# Fitting a minibinder to ribosomal protein uL11

A proline sits in a loop of large ribosomal subunit protein uL11 from Xanthobacter autotrophicus, offering a binder a rigid, nonpolar ring. Around it lie more prolines, several glycines and a few polar and charged side chains.

Target sequence: MAKKITGYVKLQVPAGSANPAPPIGPALGQRGLNIMEFCKAFNAQTAQLEKGMPIPVVITAYQDRSFTFELKTPPVSYFLKKAAGLETKKKPGSGSKTPGKGTFVGKVTRAQLSEIAEKKMKDLNCETVEAAVQMIEGSARSMGLQVQG

Starting minibinder, 67 residues: MSEELKREIAYFEEAKKEFKGENRKYVENMIQFLKEMPNIPVLLNPEIMKENIQNLKDYLEEMKEEQ

This is the structural model for those sequences.
């Protein structure tokens, strides 16, 4: 028989940098899970990724206090900011407060949108790359980015 | 806070002195977690607490071997 699920933990964890400090330790500790076991496994699975990349994780906790976890692709906004050359430091307005007004916070090309679409295809319920690009273009416009090409 | 947990925190505080840079920060994060344990009732179960502390110690030894 499959193990019974007792709950889920959803976190964003920086690639290669999981540690037992909050929020990871308390979130897993409240379910009696082994915090260091998660940190070690997560860091091993994300070792090839850019360090610090925000990885959404869904952790499934089981009745015997074992767990599994699934890594998701970073949010589209993360990839768009990187493509547009926007800094991830404390810059206000990572998007525009007046989208489409001709004052843009950055630029992306359609080639960059296609590259992002390929990375996100696994997490998007789109049947074609073209549909995924249109969704990502909409996200870029909502952030105040100019789409070139 | 139990006397055992206080001893474990002191152990990690002493061990921290053997590390620099990113490794030292990681040990500091371990200590922060230990100090938070009393605020997380499930972790006060002796079996769960000892298991988590032992896994922290195991990783600490791995860090020492990598230096």
């Amino acid at each position: 028989m499959a193990k019974k699920i007792t709950g889920y933990v959803k976190l964003q964890v920086p690639a290669g940098s999981a540690n037992p400090a909050p929020p990871i330790g308390p979130a897993l500790g409240q379910r009696g899970l082994n915090i260091m076991e998660f940190c070690k496994a997560f860091n091993a699975q994300t070792a090839q990724l850019e360090k610090g990349m925000p990885i959404p994780v869904v952790i499934t906790a089981y009745q015997d206090r074992s767990f599994t976890f699934e890594l998701k692709t970073p949010p589209v906004s993360y990839f768009l900011k990187k493509a547009a050359g926007l800094e991830t430091k404390k810059k206000p307005g990572s998007g525009s407060k007046t989208p489409g007004k001709g004052t843009f916070v950055g630029k992306v090309t359609r080639a960059q949108l296609s590259e992002i679409a390929e990375k996100k295809m696994k997490d998007l319920n789109c049947e074609t790359v073209e549909a995924a690009v249109q969704m990502i273009e909409g996200s870029a416009r909502s952030m105040g980015l100019q789409v070139q090409g | 806070m139990s006397e055992e947990l206080k001893r474990e925190i002191a152990y990690f505080e002493e061990a921290k002195k053997e590390f620099k840079g990113e490794n030292r920060k990681y040990v500091e994060n371990m200590i922060q977690f230990l100090k938070e344990m009393p605020n997380i009732p499930v972790l006060l179960n002796p079996e769960i607490m000892k298991e988590n502390i032992q896994n922290l110690k195991d990783y600490l030894e791995e860090m020492k071997e990598e230096q």

That proline is the target's P20, and the binder approaches the site with helix 2, helix 3 and the loop between them. All structures and outcomes here are computed, and none has been confirmed by experiment. Each variant is made from, and compared with, the best design so far, called the baseline.

## 1. N29→A

Given N29→A, the model expects essentially unaltered binding. On helix 2, asparagine lies against the target's N19 and A21. Alanine keeps both contacts and also touches P20, which suggests that the amide contributes little. The starting design remains the baseline.

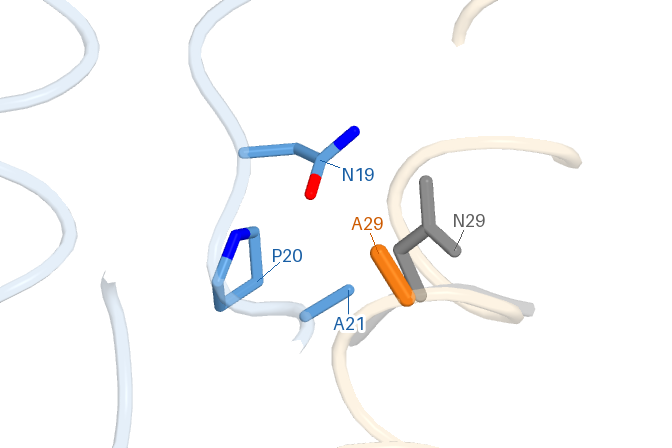
N29→A beside target N19, P20 and A21, with the old side chain gray, the new one orange and target residues blue. Here and below, any dashes link polar atoms that lie close in one sampled model; the text counts only contacts that most of the models share.

## 2. F33→M

Consider F33→M, which raises the predicted affinity. Phenylalanine on helix 2 meets the target's P20, G25 and I35, and methionine extends this patch to P26. The binder's N52 also gains a hydrogen bond to the backbone of target L33. A flexible nonpolar chain may follow this surface better than a rigid ring. M33 is carried forward.

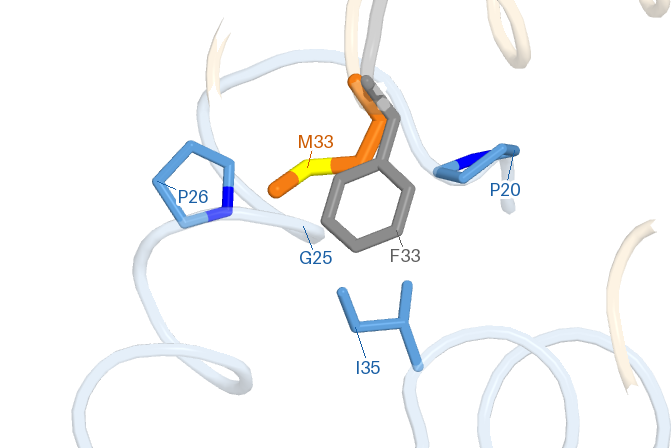
F33→M with target P20, G25, P26 and I35.

## 3. N55→H

Carrying N55→H, the binder is predicted to interact far more weakly than the baseline. Both side chains on helix 3 touch and hydrogen bond to the target's N34, and the only loss is between binder I48 and target G32. These contacts do not explain so large a drop.

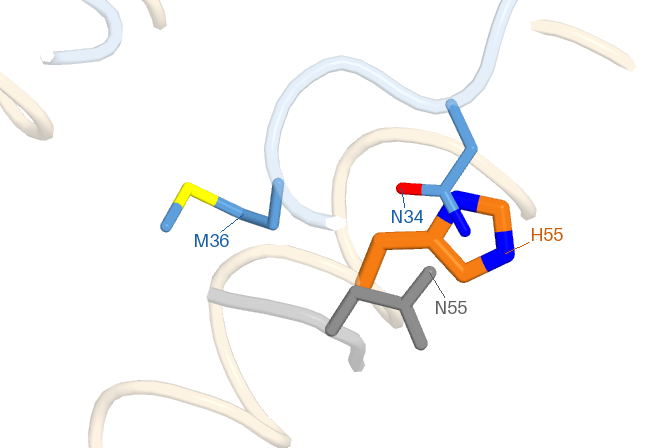
N55→H near target N34 and M36.

## 4. I48→M

With I48→M, expected binding is diminished. Isoleucine on helix 3 rests against the target's G32 and R65, whereas methionine meets Q30. The binder's N52 also loses its hydrogen bond to target L33, and binder M33 leaves target I35. The longer chain appears to reseat the binder less favorably.

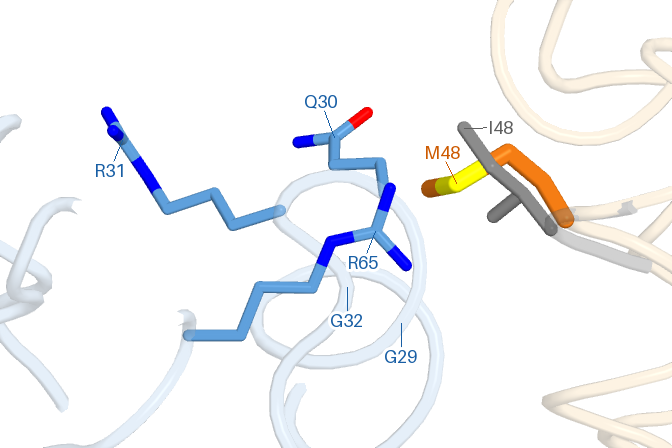
I48→M near target Q30, G32 and R65, with the old binder laid onto the new pose.

## 5. M30→W + Q32→F + V42→H

Take M30→W + Q32→F + V42→H: predicted affinity falls sharply. In the baseline, M30 and Q32 on helix 2 touch the target's P20 and P22 respectively, and V42 in the loop touches target Q30. The variant cannot be placed reliably. Three added rings may crowd the interface, but no single substitution can be blamed.

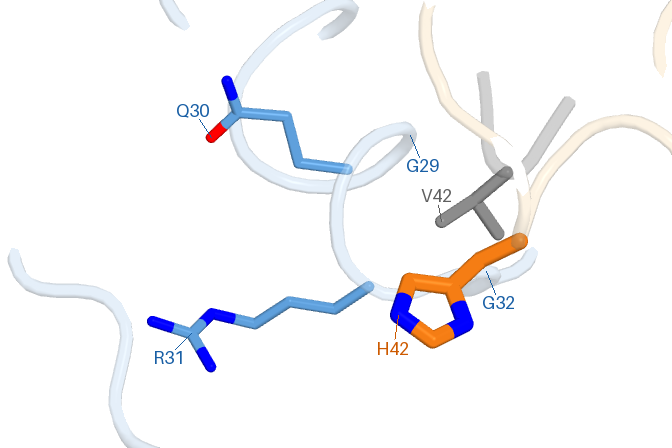
V42→H beside target G29, Q30, R31 and G32.

## 6. N29→Q + I40→F + N52→Q

With N29→Q + I40→F + N52→Q, the modelled interaction is weaker than the baseline's. The binder's Q29 and loop residue F40 retain their predecessors' contacts. On helix 3, N52 hydrogen bonds to the target backbone at L33 and I35, while glutamine keeps only the L33 bond. Its extra carbon may misplace the amide, although that effect is not isolated here.

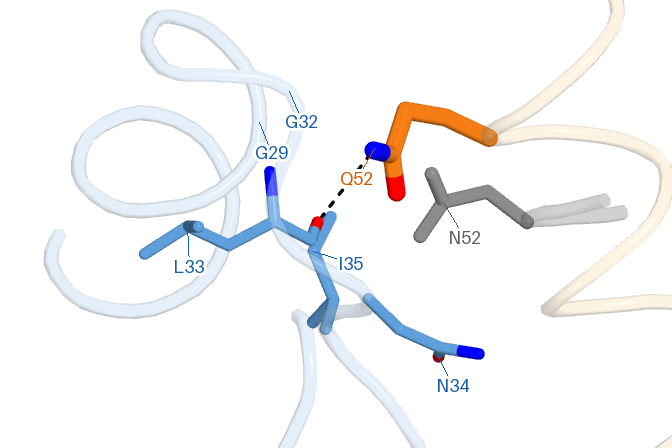
N52→Q with target G29, L33 and I35.

## 7. I48→Q + E51→K + N55→D

Given I48→Q + E51→K + N55→D, the model expects greatly diminished binding. All three sit on helix 3, where I48 meets the target's G32 and R65, E51 grazes target N34, and N55 hydrogen bonds to it. No dependable pose emerges. Repulsion between the new lysine and target R65 is one possible contributor.

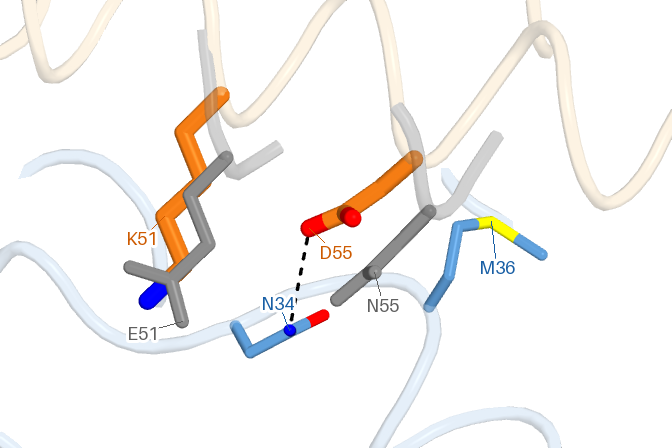
N55→D + E51→K near target N34 and M36.

## 8. Y26→T

Consider Y26→T, which greatly lowers the predicted affinity. Tyrosine on helix 2 hydrogen bonds to the backbone of the target's A18 and covers A18, N19, P20 and M36. Threonine makes no lasting contact, probably because it is too short. A new hydrogen bond from binder N29 to target N19 apparently cannot compensate.

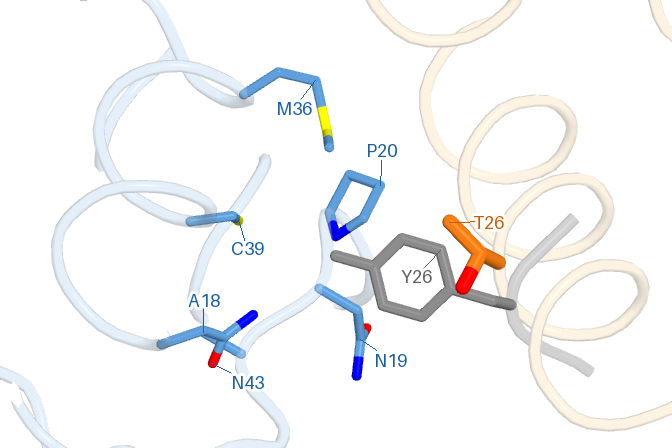
Y26→T with target A18, N19, P20 and M36.

## 9. Y26→M + V42→R + N55→H

Carrying Y26→M + V42→R + N55→H, the binder forms a stronger predicted interaction than the baseline. Methionine gives up tyrosine's hydrogen bond but still reaches the target's N19 and P20. Arginine keeps valine's contact with target Q30 and adds a hydrogen bond to its backbone. Histidine touches target N34 without hydrogen bonding.

The arginine bond is a plausible source of the gain, but no variant isolates it. Notice that N55→H alone is strongly unfavorable in variant 3, so a substitution's outcome alone need not forecast that of a combination. All three enter the baseline.

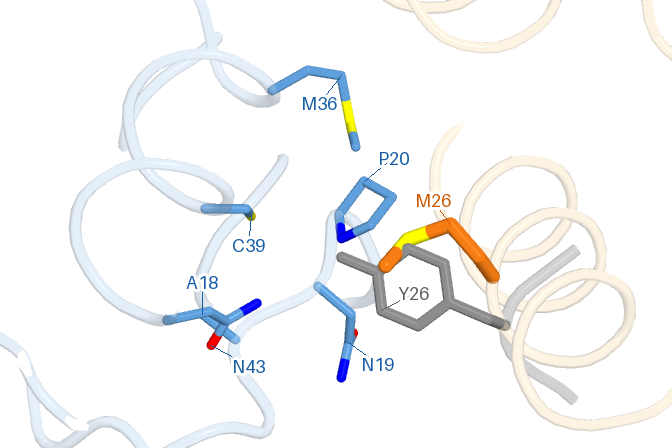
Y26→M with target A18, N19, P20 and M36.

## 10. N52→Q

With N52→Q, expected binding is much diminished. In the new baseline, N52 hydrogen bonds to the backbone of target G29. Glutamine bonds to target L33 instead, and the binder's L43 loses touch with target P26 and Q30. As in variant 6, the longer amide seems to fit this stretch of backbone poorly, and here it is the only substitution.

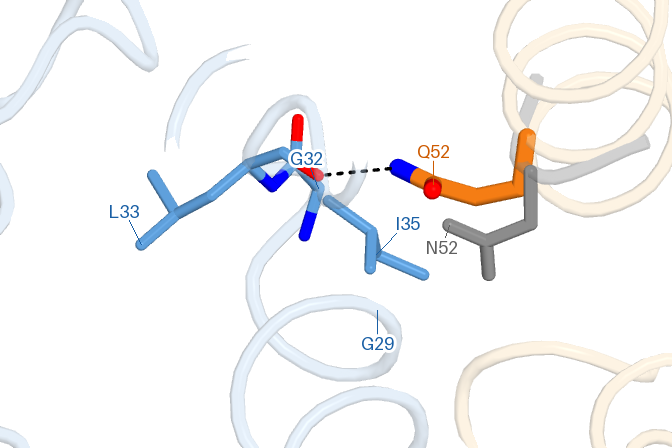
N52→Q among target G29, G32, L33 and I35.

## 11. I40→V + E51→F + E62→M

Take I40→V + E51→F + E62→M: computed affinity drops steeply. Valine loses isoleucine's contacts with the target's P26 and Q30. On helix 3, E51 and E62 give up salt bridges to target R65 and K40 respectively. Phenylalanine touches target G32, while methionine finds no steady partner. The binder's R42 and N52 also lose their hydrogen bonds to the target backbone, so the cost may be shared.

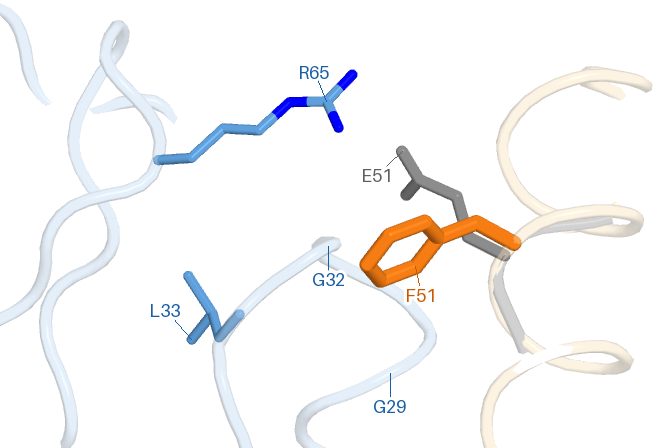
E51→F near target G32 and R65, with the old binder laid onto the new pose.

## 12. E22→Q + E36→N + I48→L

Bearing E22→Q + E36→N + I48→L, the binder has a far weaker modelled interaction than the baseline. On helix 2, E22 forms a salt bridge with the target's K51, and E36 lies against target P22 and P26. Binder I48 only brushes target G29 and Q30. The variant's pose is uncertain, but removing negative charge could hurt at a site bordered by basic residues.

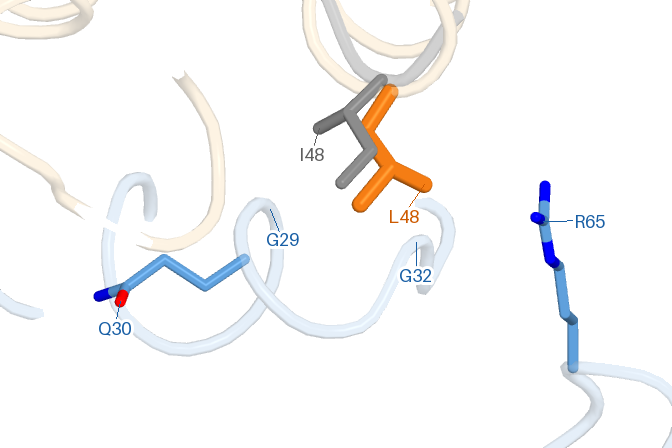
I48→L near target G29, Q30, G32 and R65, with the variant laid onto the earlier design's pose.

## 13. Q32→R

Given Q32→R, the model expects about the same binding. Either side chain touches the target's A21 from helix 2, and the added charge finds no partner on the target. The baseline keeps glutamine.

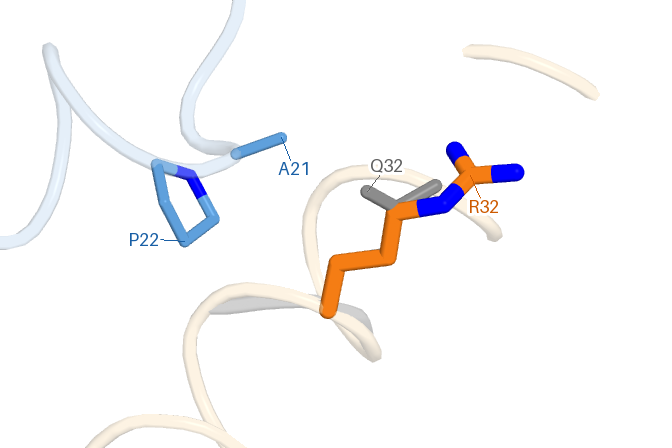
Q32→R beside target A21 and P22.

## 14. Y11→F

Consider Y11→F: predicted affinity is neither appreciably raised nor lowered. This position on helix 1 has no consistent contact with the target before or after, which probably explains why removing the hydroxyl matters little. Tyrosine stays.

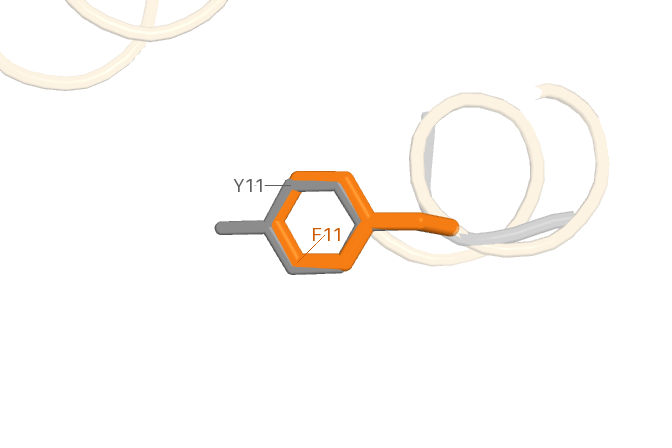
Y11→F, with no target residue close enough to be drawn.

## 15. N29→I + L43→S + I48→S

Carrying N29→I + L43→S + I48→S, the binder is predicted to hold the target far more weakly. Isoleucine preserves the contacts with target N19, P20 and A21, and binder S48 gains a hydrogen bond to the backbone of target G29. In the loop, however, serine loses leucine's contacts with target P26, G29 and Q30, while binder M30 leaves target P20 and M36. The lost nonpolar contact may outweigh the new bond.

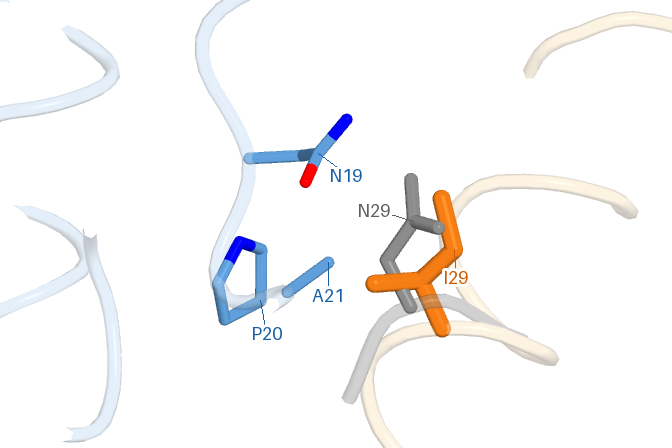
N29→I with target N19, P20 and A21.

## 16. M26→F + I48→V + E51→L

With M26→F + I48→V + E51→L, expected binding is reduced. Phenylalanine keeps the target's N19 and P20 and adds M36, while valine just grazes target G29. Leucine lies against target G32 and R65 but cannot reproduce glutamate's salt bridge. That loss may dominate, though the three effects cannot be separated.

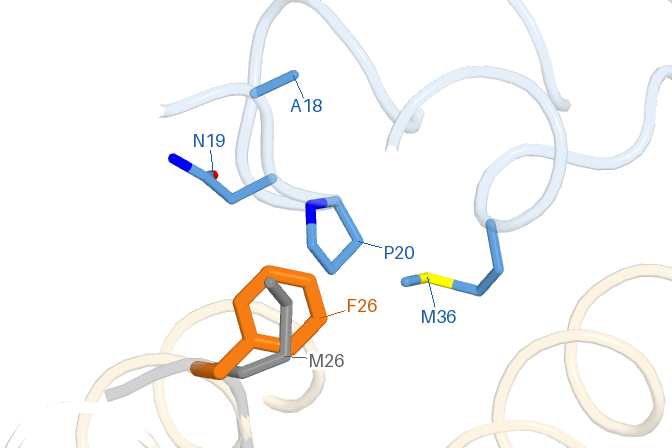
M26→F with target A18, N19, P20 and M36.

## 17. N29→A

Take N29→A on the present baseline: predicted affinity hardly moves. Alanine and asparagine both touch the target's N19, P20 and A21, again suggesting that the amide is dispensable. The baseline is unchanged.

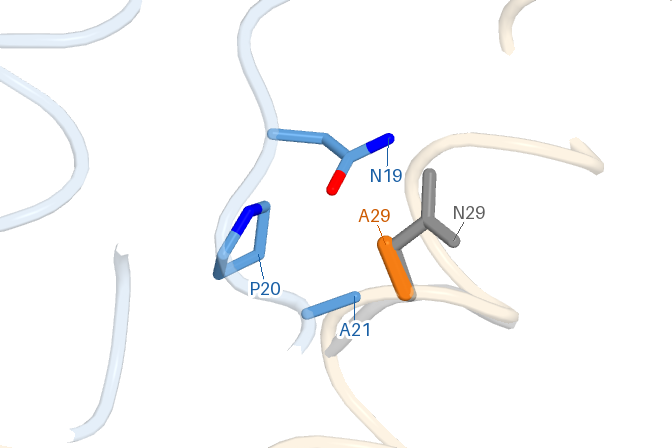
N29→A beside target N19, P20 and A21.

## What this target wants from a binder

The best design is variant 9, which carries Y26→M + F33→M + V42→R + N55→H and is predicted to bind far better than the start, with a confidently modelled interface.

Final sequence: MSEELKREIAYFEEAKKEFKGENRKMVENMIQMLKEMPNIPRLLNPEIMKENIQHLKDYLEEMKEEQ

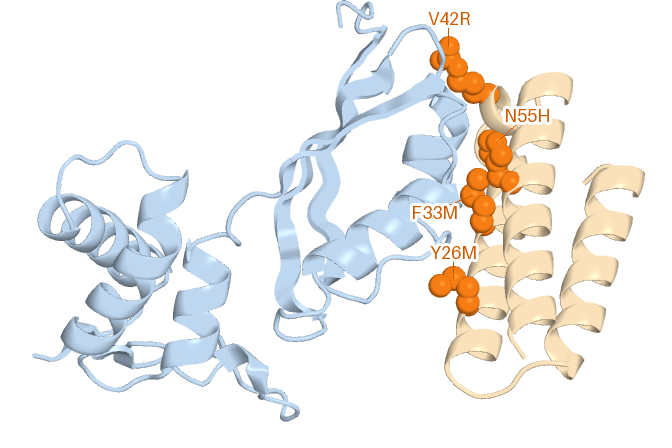
The final complex, with the target pale blue, the binder pale orange and side chains that differ from the start as orange spheres.

The predictions favor nonpolar cover around the target's P20, supplied by binder positions 26, 30, 33 and 56. Position 26 appears to need enough length to reach the proline, and methionine is preferred to phenylalanine at 33. In the binder's loop, the favored design places I40 and L43 against target P26 and Q30, with R42 bonding to the target backbone.

Among the binder's polar positions, the predictions favor asparagine over glutamine at 52. They also point to keeping glutamates at 22, 51 and 62, opposite target K51, R65 and K40, although that evidence comes from combined substitutions. Binder positions 11, 29 and 32 tolerate the single substitutions tried, while histidine at 55 fares well only in combination. The changes to avoid, by these predictions, are shortening the nonpolar side chains that reach the prolines, adding several rings at once, lengthening residue 52 and removing the salt bridges.